Q: The target is the bacterial hydrogenase maturation factor HypA, and the binder is a 77-residue minibinder.

Target: MHEMAIVDSLFQIIDAKVKEHQIKKILKVKLKVGEMTVVEPMTLTACFKVYAQNTVAEGAELVIERVPLMGKCRECNHVFGISNFNFQCPQCENRAVDIVAGRELYIENLEVEM

Starting design: QQHREEHERVERDANGRITSITIRQPVGGDELAALVRMARKLLEVLRSTSDPAFRRLIISLLVRVAEEYIALRRAAQ

The two are predicted to dock like this:
């Protein structure tokens, strides 16, 4: 997903919440981005800043938090951090591992002023 | 049970005013439509600002939107 399309989708969600709660100002937007989700943070932030102009989100901070790549072993159900794309379970050495975190792209939280 | 029902959580100050909203909502959708909407917004902001540095930023983002739009159209052929 490209940074510009991400910001557009983000603002559709923001606009819905602004209308629902009659928010007067948005101070901070927290976005969760998985380790495997490819985004350029500086581009995303710049696009967010421009899109926020003349809206209740003008001047708001975009906080980008990374979610680490995590796997769950199918054999022993051990959950572990995956580094260097090594999908072998460190507990039982089995190769059958499901990815359970690290592919996210979602809005977590809005800090607002009423 | 919690996994099936994502809850919006609203936090309030001592006066009952909302201070934060926890949403946990995925971001995504039709990328071509999103790029068209982004271009319209960028042009709107460009017309309403006179700051030269900000105008340069907006123009650079418009170029990126055009490039992404073209790339997505080529991938769809």
């Amino acid at each position: 997903m490209h940074e510009m399309a991400i910001v557009d989708s983000l603002f559709q969600i923001i606009d819905a919440k602004v209308k629902e709660h009659q928010i007067k100002k948005i101070l901070k937007v927290k976005l969760k981005v998985g380790e495997m989700t490819v985004v350029e943070p500086m581009t995303l932030t710049a696009c967010f800043k421009v899109y926020a102009q003349n809206t209740v989100a003008e001047g708001a901070e975009l906080v980008i938090e990374r979610v680490p790549l995590m796997g769950k072993c199918r054999e022993c159900n051990h959950v572990f951090g995956i580094s260097n794309f090594n999908f072998q379970c460190p507990q039982c050495e089995n190769r059958a591992v499901d990815i359970v975190a690290g592919r996210e792209l979602y809005i977590e939280n809005l800090e607002v002023e009423m | 049970q919690q996994h099936r029902e994502e809850h919006e959580r609203v936090e309030r100050d001592a006066n009952g005013r909302i201070t934060s909203i926890t949403i946990r909502q995925p971001v995504g959708g039709d990328e071509l439509a999103a790029l068209v909407r982004m271009a319209r917004k960028l042009l709107e902001v460009l017309r309403s600002t006179s700051d030269p540095a900000f105008r340069r930023l907006i123009i650079s983002l418009l170029v990126r939107v055009a490039e992404e739009y073209i790339a997505l159209r080529r991938a769809a052929q």

How does the design sit?

A: Every structure and outcome here is computed, and none is measured. Binder residues Thr19 to Val27 run along the target's strand from Val112 to Leu105, pairing backbone to backbone. Two binder helices cover target Met4, Cys47, Val50 and Tyr51. Salt bridges join binder Glu8 to target Lys17, binder Arg37 to target Asp8, and binder Arg64 to target Glu3 and Glu40. This design is the incumbent, on which each step builds unless another displaces it.

Q: What do the substitutions T19I and M38L do?

A: They are predicted to be neutral and are not kept. Binder residue 19 still bonds to target Val112 through its backbone, which needs no threonine. Binder Leu38 retains target Met4 and Tyr51 but loses Val7 and Cys47.

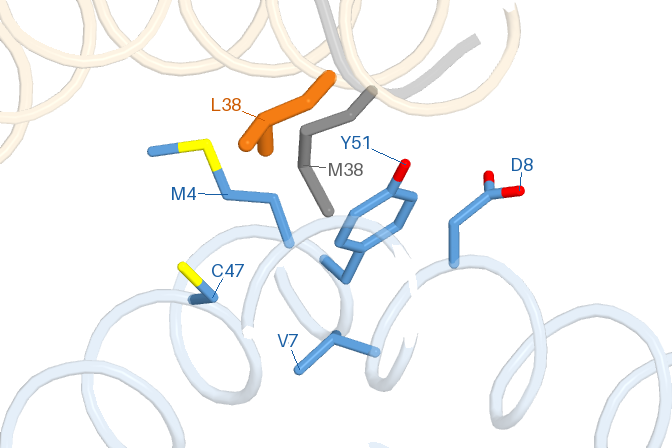
M38L, with the old side chain gray, the new one orange, and target Met4, Val7, Asp8, Cys47 and Tyr51 blue. The close-ups each come from a single predicted structure, whose polar contacts are dashed; the description keeps to bonds found in a majority of the models.

Q: And I21F with R64Y?

A: Predicted affinity is about unchanged, so the incumbent stays. Binder Phe21 gains target Ile23 and Val112, while binder Tyr64 keeps target Met4 but gives up the salt bridges. Gain and loss may cancel, or both may matter little.

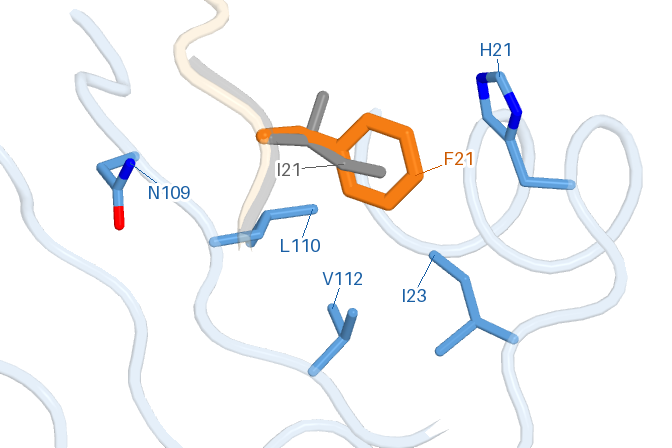
I21F beside target His21, Ile23, Leu110 and Val112.

Q: What about I18K and R37D?

A: The modelled interaction gets weaker. Binder Lys18 hydrogen-bonds to target His21 but leaves Val112. Binder Asp37 faces target Asp8, turning a salt bridge into likely repulsion.

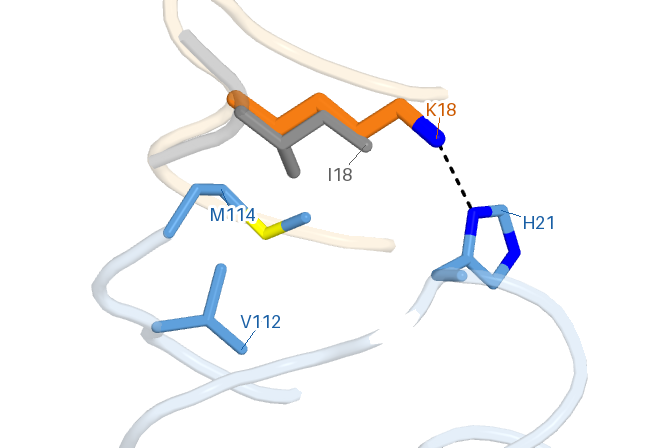
I18K with target His21, Val112 and Met114.

Q: L35Y and V65L?

A: This step is level by the score and is set aside. Binder residue 35 goes from grazing target Met4 to grazing Met1. Binder Leu65 also just brushes target Met1, whereas valine rested on Met4.

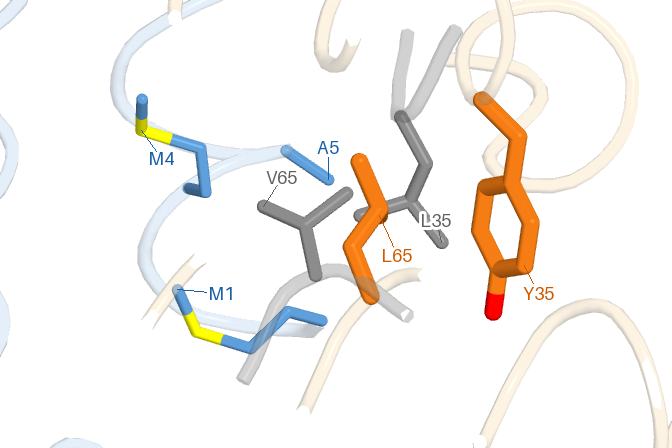
V65L and L35Y near target Met1, Met4 and Ala5.

Q: How do R37L and E68H fare?

A: They are predicted to be deleterious. Binder His68 removes a negative charge near target Glu3 and reaches Met1, but binder Leu37 cannot form the salt bridge to target Asp8, which may outweigh that relief.

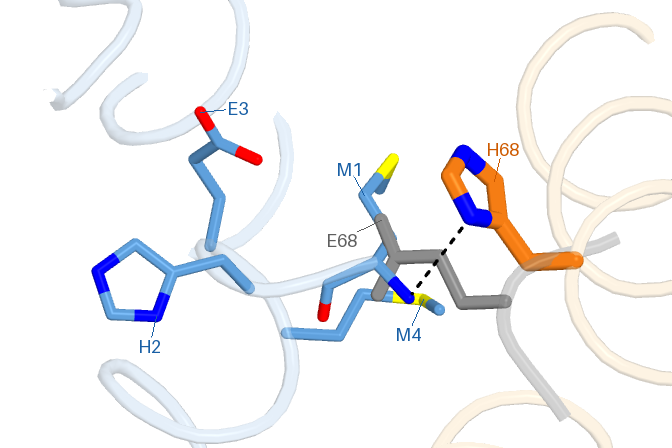
E68H with target Met1, His2, Glu3 and Met4.

Q: What happens with I23R and R37G?

A: Predicted affinity is far lower. No reliable pose emerges, so the new contacts are unknown. Binder Ile23 lay against target Lys17, Ile107 and Leu110, a positive and oily setting that may reject arginine. Binder Gly37 cannot form a salt bridge and could loosen its helix.

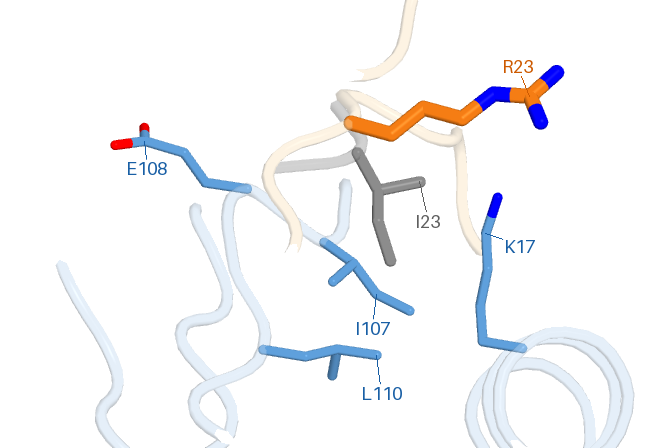
I23R with target Lys17, Ile107, Glu108 and Leu110.

Q: And E8I with V10N?

A: The pair is inferior by the score. Binder Glu8 had bonded to target Lys17 and His21, while binder Val10 only skimmed that histidine. Neither replacement holds a steady contact, so the lost polar bonds are a plausible cause.

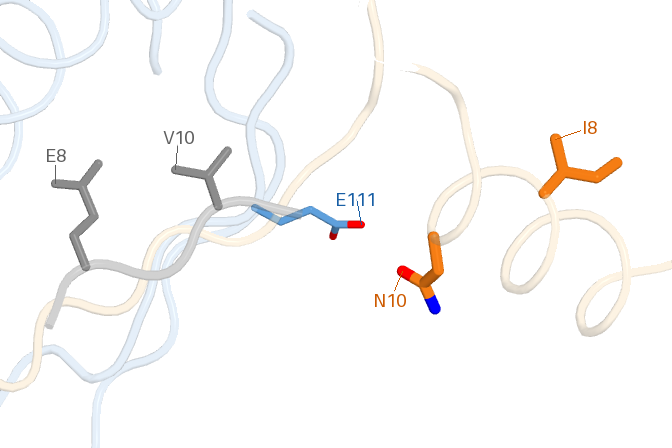
E8I and V10N with target Glu111, the old binder overlaid on the new pose.

Q: V27I and A34L?

A: The modelled interaction gets much weaker, and the binder's placement becomes uncertain. Binder Val27 nestled among target Ile6, Ser9, Leu10, Leu105 and Tyr106, and binder Ala34 against target Ala5 and Asp8. Either site may lack room for a larger side chain.

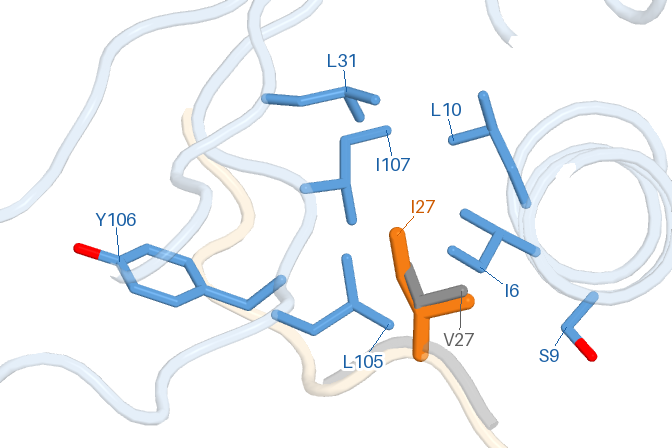
V27I among target Ile6, Ser9, Leu10, Leu105 and Tyr106.

Q: What of R24L and R37Y?

A: Predicted affinity is lower. Binder Leu24 keeps its backbone bond to target Ile107 but loses the salt bridge to Glu108. Binder Tyr37 trades target Asp8 for Tyr51. The new packing apparently does not repay the lost charge pairing.

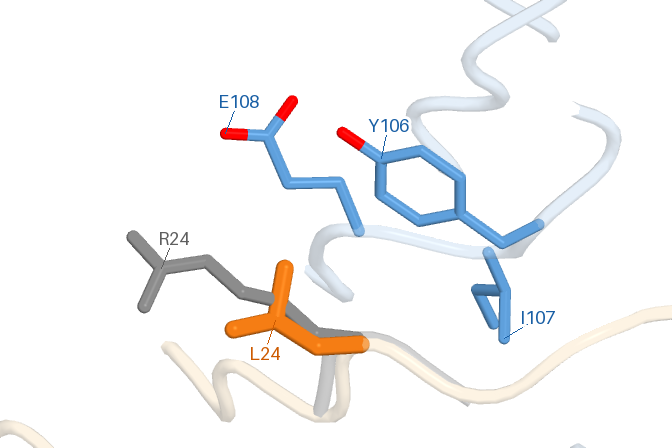
R24L beside target Tyr106, Ile107 and Glu108.

Q: L57F and R64I?

A: Together they are predicted to be deleterious. Binder Phe57 leaves target Ala46 and hardly reaches Val50. Binder Ile64 loses both the salt bridges and its contact with target Met4, so this helix may sit less snugly.

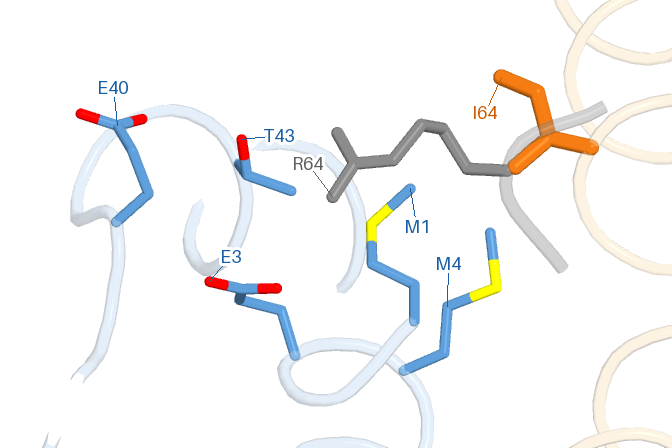
R64I with target Met1, Glu3, Met4, Glu40 and Thr43.

Q: How about I23P with R64L?

A: The predicted effect is neutral, and the starting design remains the incumbent. Binder Pro23 keeps target Ile107 and Leu110, swaps Lys17 for Ile13, and loses the backbone bond to Glu108, whose backbone now bonds to binder Thr22. Binder Leu64 keeps target Met4 without the salt bridges.

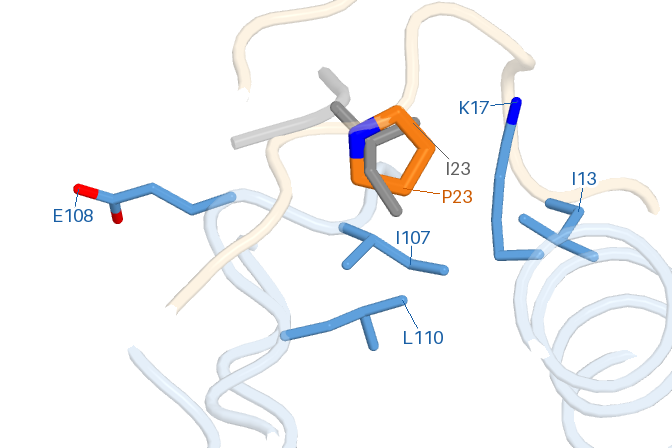
I23P among target Ile13, Lys17, Ile107, Glu108 and Leu110.

Q: And I23P with R17N?

A: This pair is predicted to be beneficial and becomes the incumbent. Binder Pro23 sits as in the previous step, binder Asn17 touches target Met114 as arginine did, and binder Ser20 gains a hydrogen bond to target Asn109. The two proline designs differ at both 17 and 64, so no single substitution earns the credit.

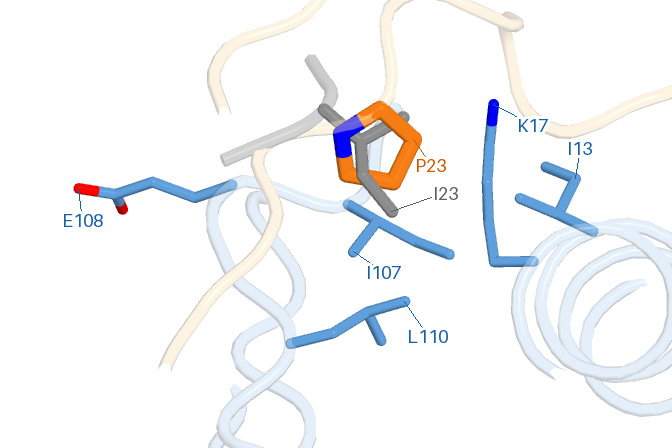
I23P with target Ile13, Lys17, Ile107, Glu108 and Leu110.

Q: From there, what do T22R and R37S do?

A: They are far inferior by the score, and the binder adopts a different pose. Binder residue 22 exchanges its bond to target Glu108 for a backbone bond to Ser9, and binder Ser37 has no lasting contact in place of the salt bridge.

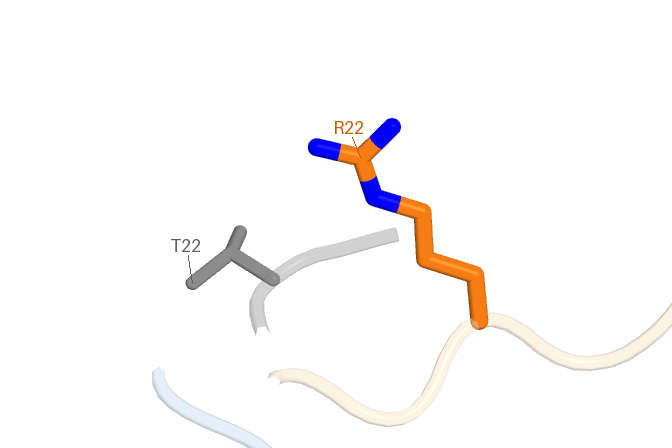
T22R, with the old binder overlaid on the new pose and no target residue near enough to draw.

Q: R37H and I58Y?

A: Predicted affinity is much lower, and the pose shifts. Binder His37 hydrogen-bonds to target Asp8 but, being mostly uncharged, makes no salt bridge. Binder Tyr58 still meets target Val50, though its bulk might contribute to the shift.

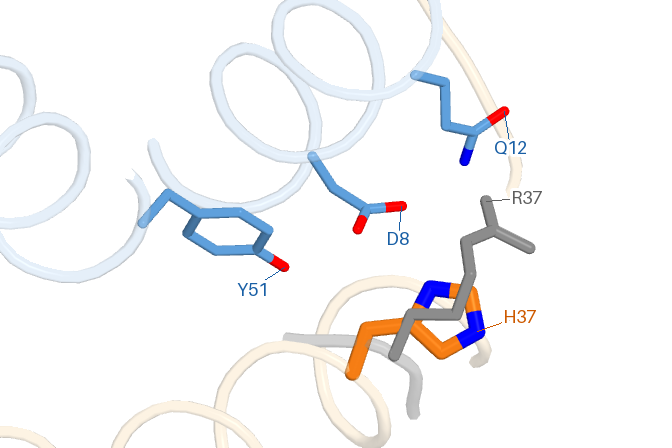
R37H with target Asp8, Gln12 and Tyr51.

Q: What about N17M and E68K?

A: The modelled interaction gets weaker. Binder Met17 still touches target Met114. Binder Glu68 lay against target His2 and Met4, whereas lysine finds no stable partner despite the nearby target Glu3. Fit may matter more than charge here.

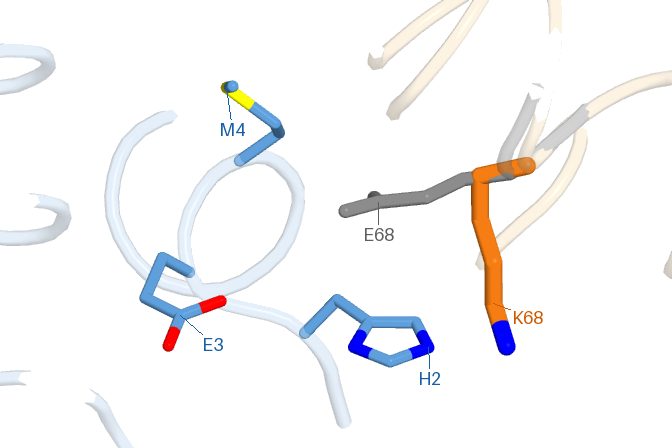
E68K with target His2, Glu3 and Met4.

Q: And M38A with F54M?

A: Predicted affinity is higher, and both substitutions are carried forward. Binder Ala38 gives up target Met4, Val7, Asp8 and Cys47, but stays against Tyr51 and adds a backbone hydrogen bond to it. Binder Met54 only grazes target Val50 and Gln53, where phenylalanine packed. These contacts do not readily explain the gain, though smaller or more flexible side chains might let the helices settle.

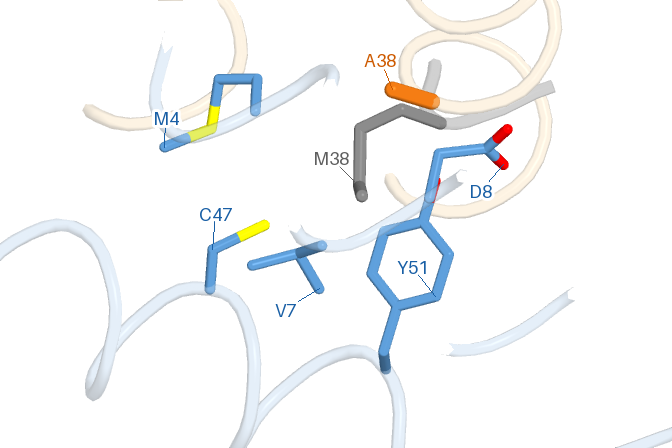
M38A with target Met4, Val7, Asp8, Cys47 and Tyr51.

Q: Which design is best overall?

A: The one carrying R17N, I23P, M38A and F54M. It is far superior to the start by the score, and its interface is confidently predicted.

Final design: QQHREEHERVERDANGNITSITPRQPVGGDELAALVRAARKLLEVLRSTSDPAMRRLIISLLVRVAEEYIALRRAAQ

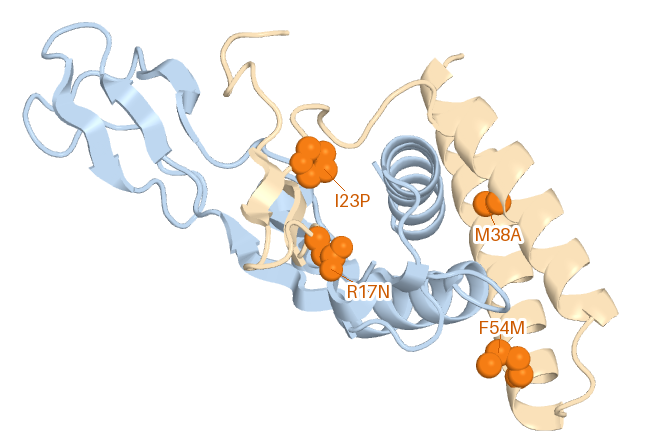
The final complex, with the target pale blue, the binder pale orange and the changed side chains as orange spheres.

Q: What does this target want from a binder?

A: The predictions favor backbone pairing along target Leu105 to Val112, supported by nonpolar binder side chains: Ile18, Ile21, Pro23 and Val27. They also favor hydrophobic cover for target Met4 and Val50, supplied by binder Leu35, Leu42, Leu57, Ile58 and Leu61, while alanine suffices at binder position 38.

Among the binder's charged residues, they favor Arg37 opposite target Asp8: every step replacing it fares worse, although always with a second substitution. Binder Glu8, Arg24 and Glu68 look worth keeping on thinner evidence. Binder position 64 appears to tolerate tyrosine or leucine, both of which preserve contact with target Met4.

With the same caution about paired substitutions, the predictions argue against an acid facing target Asp8, arginine at binder position 22 or 23, and extra bulk at binder positions 27, 34, 57 and 58.